# Minibinder mutations at a tryptophan-bearing site on CutA

A tryptophan projects from a strand of CutA, the divalent-cation tolerance protein of *Pelagibaculum spongiae*. Together with nearby tyrosines, acidic side chains and adjoining helices, it forms the target site for a 92-residue minibinder.

Target sequence: MIAFCSCPDIEIARRVSDQMVREKLAACVSLFPGIESIYQWQDEIEHAQEVMLMIKTTKANWKSLEKLILDKHPYELPELIAVDISNGIPDYLSWIEKHTQ

Starting binder: RRWLRRGVSNREEGFEALEEFLGVRDYRALSVREARAYLRAAQAAAFYLGRDAEDEAIRRLRERFDRASSSEERAEVLRRLRPYVERLLRAR

Computed backbone of the complex, before any changes:
Amino acid sequence: MIAFCSCPDIEIARRVSDQMVREKLAACVSLFPGIESIYQWQDEIEHAQEVMLMIKTTKANWKSLEKLILDKHPYELPELIAVDISNGIPDYLSWIEKHTQ
Amino acid sequence: RRWLRRGVSNREEGFEALEEFLGVRDYRALSVREARAYLRAAQAAAFYLGRDAEDEAIRRLRERFDRASSSEERAEVLRRLRPYVERLLRAR
């Protein structure tokens, strides 16, 4: 499973990612700084500079990952969405499973 | 107030929200959304500072806030939040 979470800055992104890896909620997190998010919030269109997290994990960790984000993420409505990994090098997929318990 | 729109976007906004919280005169006058936003901002500030004890304490206050059934119970949570906010601002 790959999960995506947008963070307001690199400092939060790093701290949350470090915690995900330490707690084995993710095998790896890739951080993409310099994204621009365009969205409607409270009837206004906003532009935000954010950091995208690409979280390599498993479905078994979803509930724990959701709890971490709800507990630590500074937004009122944090983004946390996921997709299935349709294909991968088998040893890499096994590595993800091994490091996420 | 920018941080009330979507949430705290950086360290500086986190500390600004905490200073605004210290200026609140009547906790019962806050909307539930505003009060919840102060609790979230305080926990974010603890997280930015790596202050694990305050982070956990504020997380527990958020749970009490969510279980609260009256404005007086919510105000009590905010009164208990205040000393943590003071510690975090001193640790800034």

All structures and binding outcomes here are predictions, with no affinity measurements behind them.

Initially, the binder's loop residues Arg5 and Arg6 meet target Trp41, while Phe47 and Tyr48 on binder helix 2 rest against target Ile12. Each mutant is compared with the baseline, the best design up to that point.

## 1. G50R

G50R is predicted to be tolerated, and the baseline stays unchanged. The loop glycine only grazes target Arg15, whereas arginine packs against it. The added packing may be offset by bringing two positive charges together.

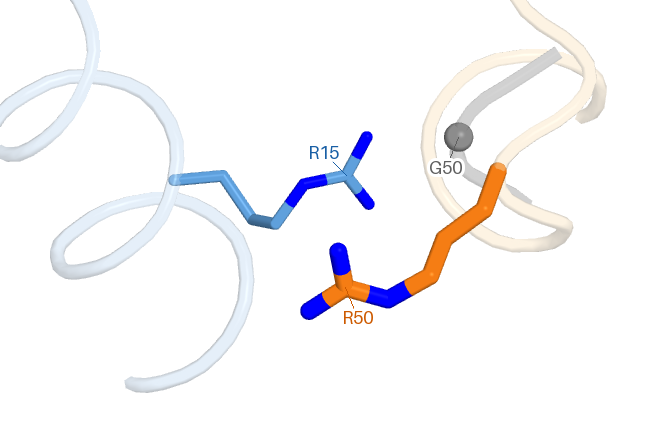
G50R beside target Arg15, with the old residue in gray, the new one in orange and the target in blue. These views use one predicted model apiece and draw its polar contacts as dashes; some don't hold up in repeat predictions, and the text doesn't count them.

## 2. R6G and R11N

The R6G/R11N mutant is far less likely to bind, by the model, and cannot be placed reliably. In the baseline, binder Arg6 lies against target Tyr39, Trp41 and Tyr75 and forms a salt bridge with Glu50. Binder Arg11, on helix 1, pairs with target Glu11. Removing either arginine could explain the loss.

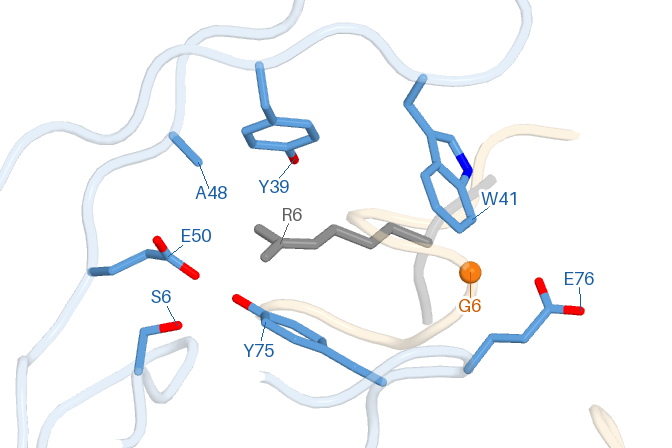
R6G among target Tyr39, Trp41, Glu50 and Tyr75.

## 3. R33K and R62K

R33K with R62K is computed to be unfavorable, leaving the binding geometry uncertain. Binder Arg33 on helix 2 normally pairs with target Glu76, and Arg62 on helix 3 hydrogen-bonds to the target backbone at Leu70 and Asp71. Lysine keeps the charge, so arginine's reach or hydrogen-bonding pattern may matter at one or both positions.

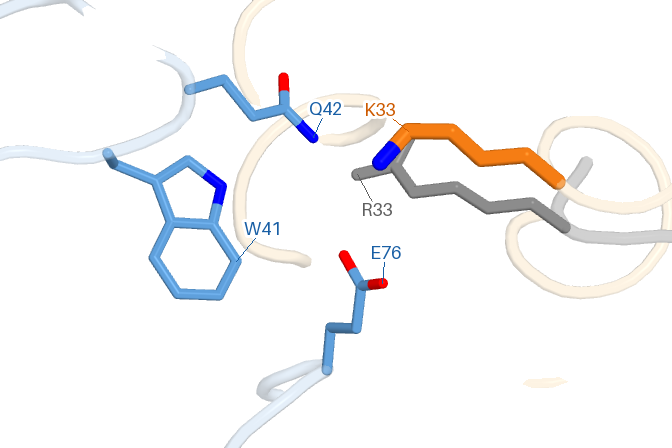
R33K near target Trp41, Gln42 and Glu76.

## 4. S9R and R59M

With S9R and R59M, the modelled interface improves, and both enter the baseline. Where the loop serine made little contact, binder Arg9 meets target Pro8, hydrogen-bonds to Tyr39 and pairs with Glu46. On helix 3, Met59 preserves packing against target Asp71 while removing a positive charge near Lys67. Either change could supply the gain.

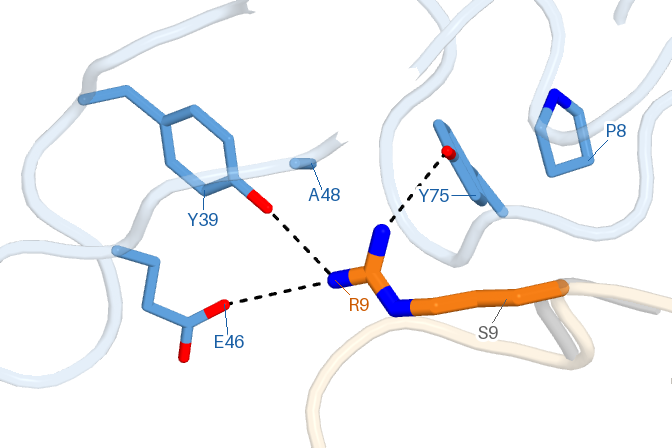
S9R near target Pro8, Tyr39 and Glu46.

## 5. N10H and A44L

N10H plus A44L is predicted to be severely damaging, and no dependable complex emerges. The binder's loop Asn10 only brushes target Asp9, as Ala44 on helix 2 does target Pro74. Leucine may be too bulky there, although the histidine's effect cannot be separated.

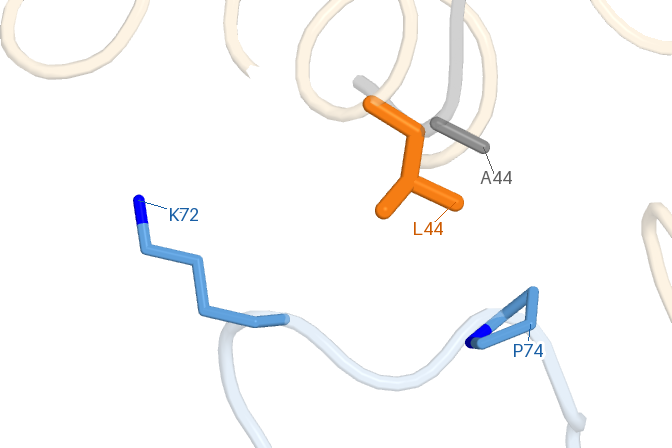
A44L beside target Lys72 and Pro74.

## 6. Q43D and A44M

The Q43D/A44M mutant is expected to be a much weaker binder, and its placement is unresolved. Aspartate cannot donate the hydrogen bond that binder Gln43 offers the backbone of target Asp71, and it brings negative charge toward that acid. Methionine again enlarges position 44, possibly crowding target Pro74.

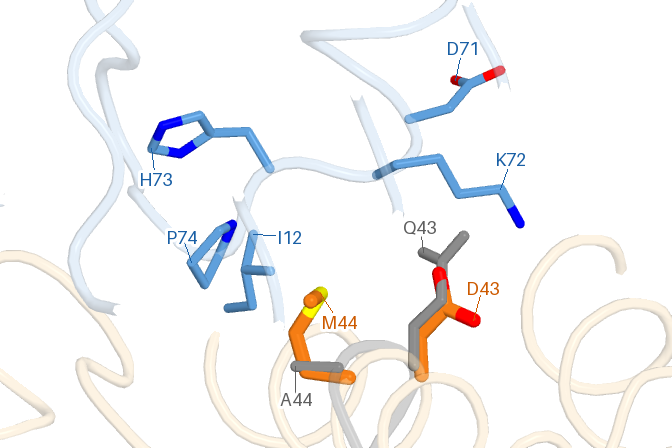
Q43D and A44M near target Asp71, Lys72 and Pro74.

## 7. R33H and L49E

R33H with L49E is computed to be neutral, and neither is kept. Histidine gives up the salt bridge to target Glu76, while binder position 49 stays at the fringe of target Arg15. Binder Gln43 trades its hydrogen bond for packing against target Lys72, and Ala44 settles against target Pro74. The Glu76 bridge appears dispensable, which casts suspicion on R62K in mutant 3.

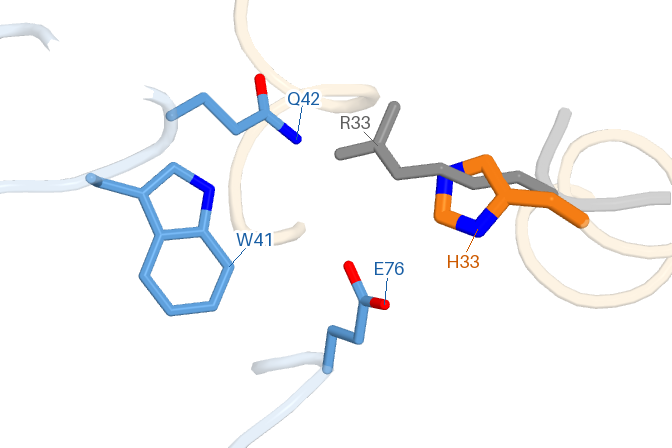
R33H near target Trp41, Gln42 and Glu76.

## 8. R6D and R62Q

R6D and R62Q together are computed to be highly unfavorable, with no trustworthy bound structure. Aspartate would put a short, negative side chain where binder Arg6 pairs with target Glu50. Glutamine at binder position 62 may also fall short of the target backbone.

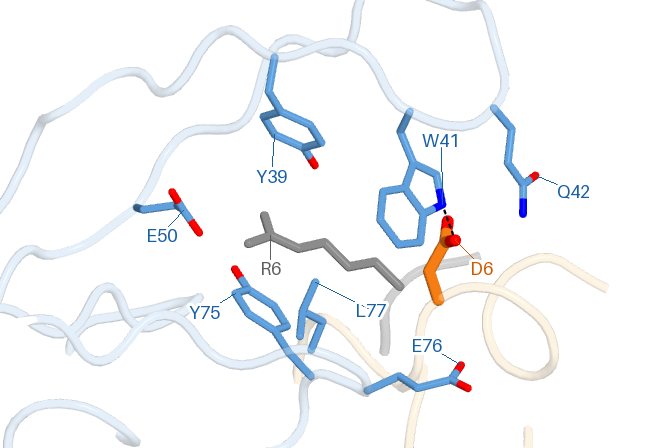
R6D among target Tyr39, Trp41, Glu50 and Glu76.

## 9. R11K and R62P

The R11K/R62P mutant is much less likely to bind, by the model, and its contacts cannot be assigned. Lysine could in principle still pair with target Glu11. Proline is the likelier culprit, since it cannot donate binder Arg62's hydrogen bonds and may distort helix 3.

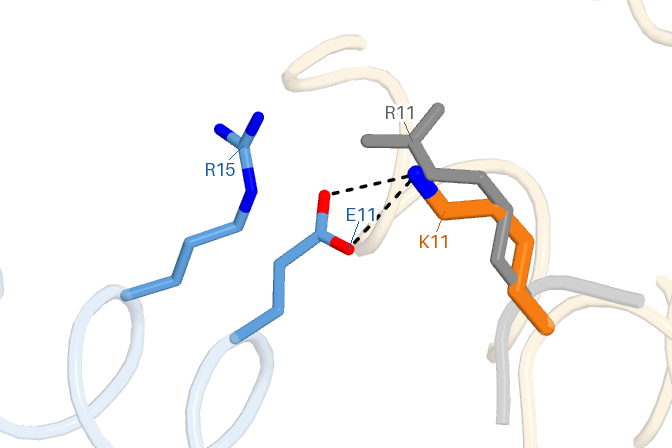
R11K near target Glu11 and Arg15.

## 10. R2A and L49M

R2A with L49M is predicted to be advantageous, and both are carried forward. Binder loop position 2 has no persistent target contact before or after, and Met49 on helix 2 skims target Arg15 as leucine did. Binder Ala44 gains packing against target Pro74, while Arg9 loses its bonds to target Tyr39 and Glu46. These contacts do not clearly explain the gain.

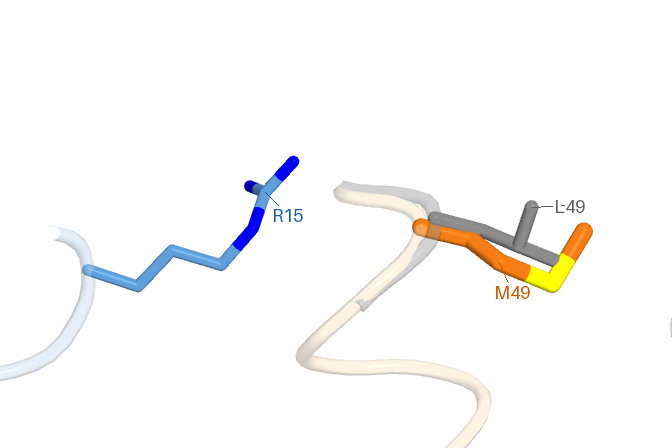
L49M beside target Arg15.

## 11. R6H and Y48E

With R6H and Y48E, the modelled interface deteriorates. Binder His6 still touches target Tyr39 and Trp41 but loses the Glu50 salt bridge, the Tyr39 hydrogen bond and the Tyr75 packing. At binder position 48, a hydrogen bond to target Asp9 gives way to a negative charge beside Asp9 and Glu11. Both changes seem poorly matched to this acidic surface.

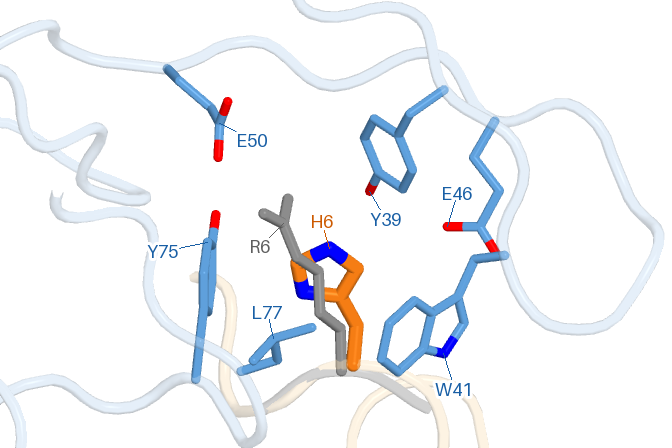
R6H among target Tyr39, Trp41, Glu50 and Tyr75.

## 12. F47L and Y48N

The F47L/Y48N mutant is expected to be a weaker binder. Leu47 retains phenylalanine's contacts with target Arg15 and Lys72 but misses the hydrophobic Ile12 and Val16. Binder Asn48 still hydrogen-bonds to target Asp9, yet no longer packs against Asp9 or Glu11. The smaller side chains probably cover too little of this patch.

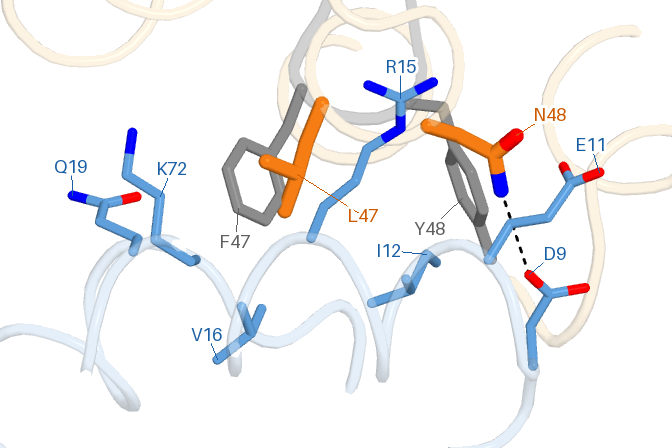
F47L and Y48N near target Asp9, Ile12, Arg15 and Val16.

## 13. R5Y

R5Y alone is predicted to be damaging. In the current baseline, binder Arg5 forms salt bridges with target Glu44 and Glu46 and hydrogen-bonds to Trp41 and Gln42. Tyrosine makes only glancing contact, and neighboring Arg6 leaves target Tyr39 and switches from Glu50 to Glu46. Arg5 thus seems both to match the local charge and to position the loop.

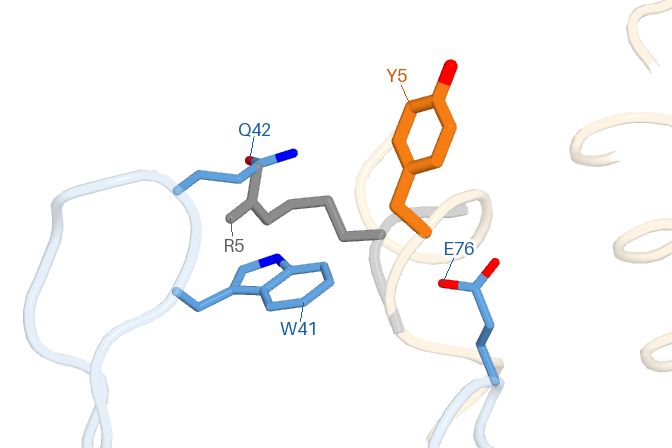
R5Y near target Trp41, Gln42 and Glu76, with the old binder superimposed on the new pose.

## 14. F47W and R62Y

F47W combined with R62Y is computed to be strongly unfavorable, and the binder finds no convincing orientation. Tryptophan may overfill Phe47's space among target Ile12, Arg15, Val16 and Lys72. Equally, tyrosine may fail to reproduce binder Arg62's bonds to the target backbone.

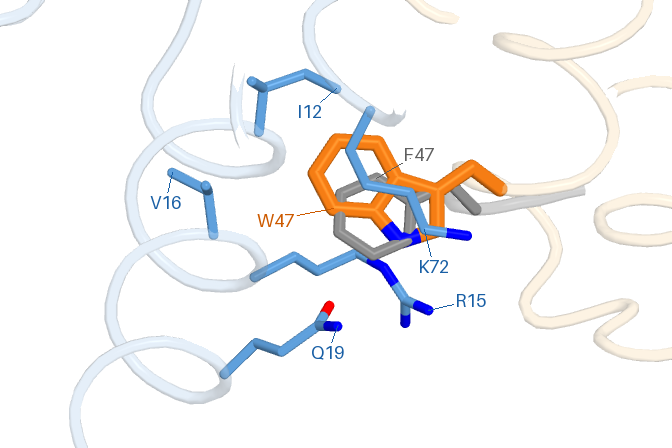
F47W among target Ile12, Arg15, Val16 and Lys72.

## 15. R5E and V8A

R5E with V8A leaves the design less likely to bind, by the model. Binder Glu5 hydrogen-bonds to target Gln42 but lacks arginine's links to Trp41, Glu44 and Glu46. Binder loop position 8 makes marginal contact either way, so the charge reversal is the more plausible cause.

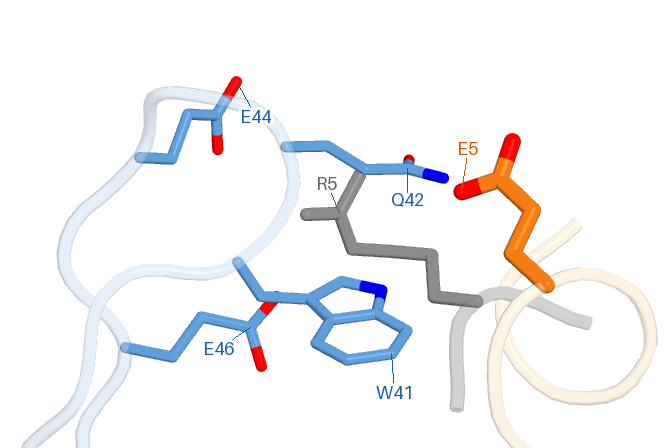
R5E near target Trp41, Gln42, Glu44 and Glu46.

## 16. R5E and R6E

The R5E/R6E mutant is expected to be a far weaker binder, with no reliable docking arrangement. Two binder arginines that paired with target Glu44, Glu46 and Glu50 become acids, presumably turning attraction into repulsion.

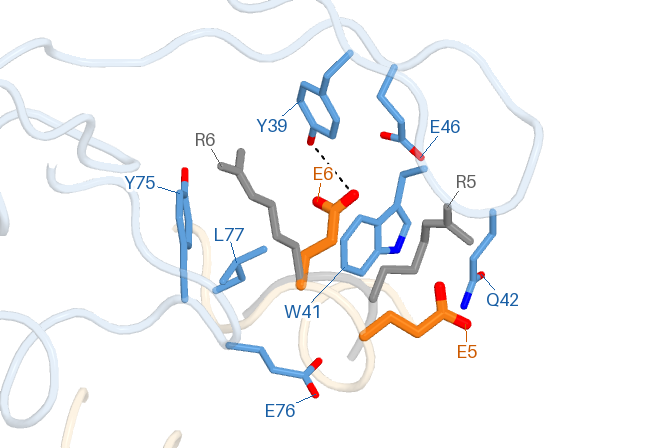
R5E and R6E near target Tyr39, Trp41, Glu46 and Glu76.

## 17. R9H and R11Y

With R9H and R11Y, the modelled interface deteriorates sharply. Binder His9 keeps contact with target Pro8 and adds Tyr75, but Tyr11 replaces the salt bridge to target Glu11 with packing alone. Binder Phe47 also loses target Ile12, and Tyr48 loses target Asp9, suggesting that the disturbance spreads to helix 2.

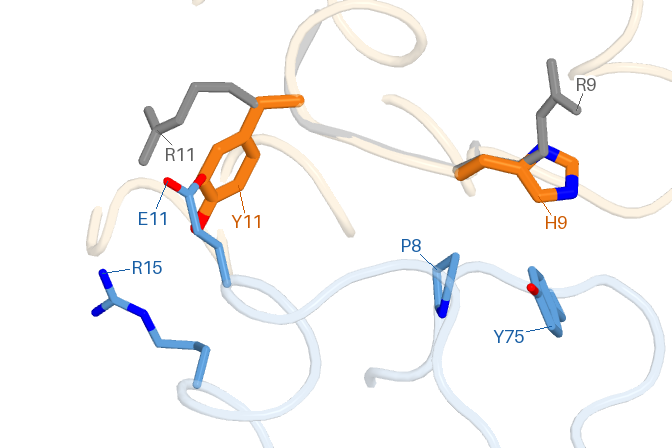
R9H and R11Y near target Pro8, Glu11, Arg15 and Tyr75.

## 18. Y48R

Y48R is predicted to be highly advantageous and joins the baseline. Tyrosine's hydrogen bond to target Asp9 is replaced by salt bridges to both Asp9 and Glu11. Packing against target Glu11 and Ile12 survives, as does the binder's backbone hydrogen bond to Arg15. Arginine likely suits this position because it combines a long packing surface with a complementary charge, whereas glutamate has the opposite charge and asparagine is short and neutral.

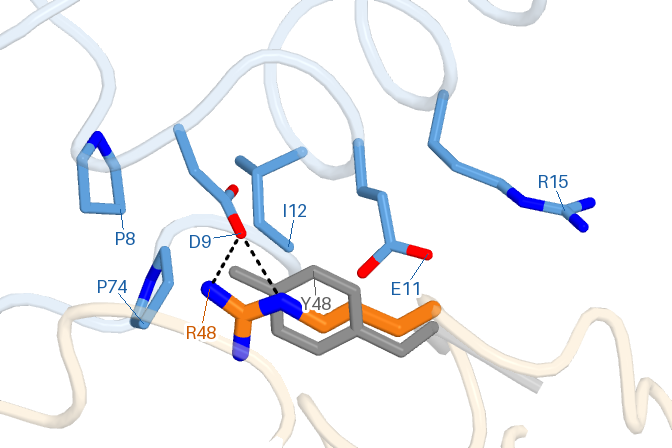
Y48R near target Asp9, Glu11, Ile12 and Arg15.

## 19. R40H and M59I

R40H with M59I is computed to be unfavorable. Binder Arg40 on helix 2 stretches across target Pro74, Tyr75 and Glu76; histidine retains only Pro74, adding a hydrogen bond to the His73 backbone. Binder Ile59 touches target Lys72 as well as Asp71. Reduced coverage of the target loop may outweigh these additions, though neither mutation is tested alone.

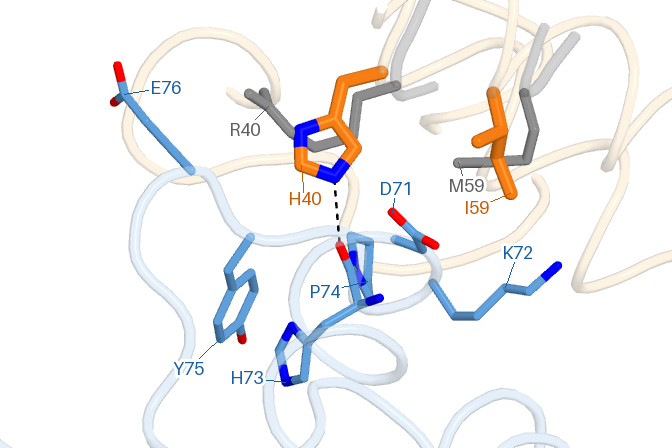
R40H and M59I along the target segment from Asp71 to Glu76.

## The resulting design

Mutant 18 is the best overall, carrying R2A, S9R, Y48R, L49M and R59M. It is expected to be a much stronger binder than the starting design, and its interface is modelled with confidence.

Final binder: RAWLRRGVRNREEGFEALEEFLGVRDYRALSVREARAYLRAAQAAAFRMGRDAEDEAIMRLRERFDRASSSEERAEVLRRLRPYVERLLRAR

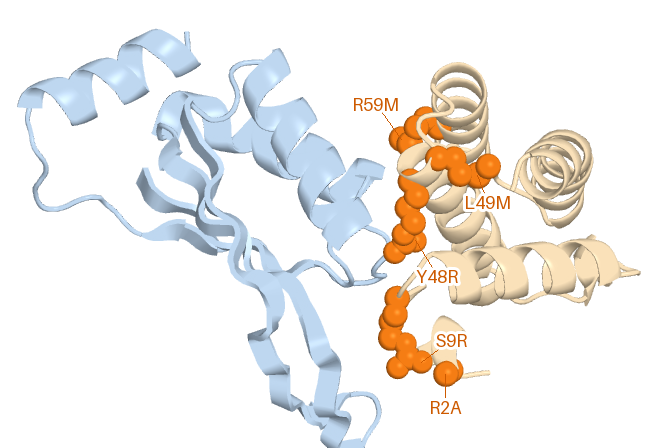
The final complex, with the target in pale blue, the binder in pale orange and the mutated side chains as orange spheres.

## What this target wants

The predictions favor long, positive side chains facing the target's acids. Binder Arg5 and Arg6 engage target Trp41 while pairing with Glu44, Glu46 and Glu50. Binder Arg48, the clearest single gain, bridges target Asp9 and Glu11, with Arg11 also pairing with the latter.

Elsewhere on the binder, they favor phenylalanine at 47 against target Ile12 and Val16, a small residue at 44 beside Pro74, arginine at 40 along the Pro74 loop, and arginine at 62 for the Leu70 and Asp71 backbone. These preferences rest on paired mutations and are less certain. Positions 33, 49 and 50 appear more permissive.

The predictions argue against acids at binder positions 5, 6 and 48, extra bulk at 44, and replacing Arg6, Arg11 or Arg62. Positive charge alone is not enough: it brings no computed gain at position 50 beside target Arg15, and appears most useful where the side chain can both pack and reach an acidic partner.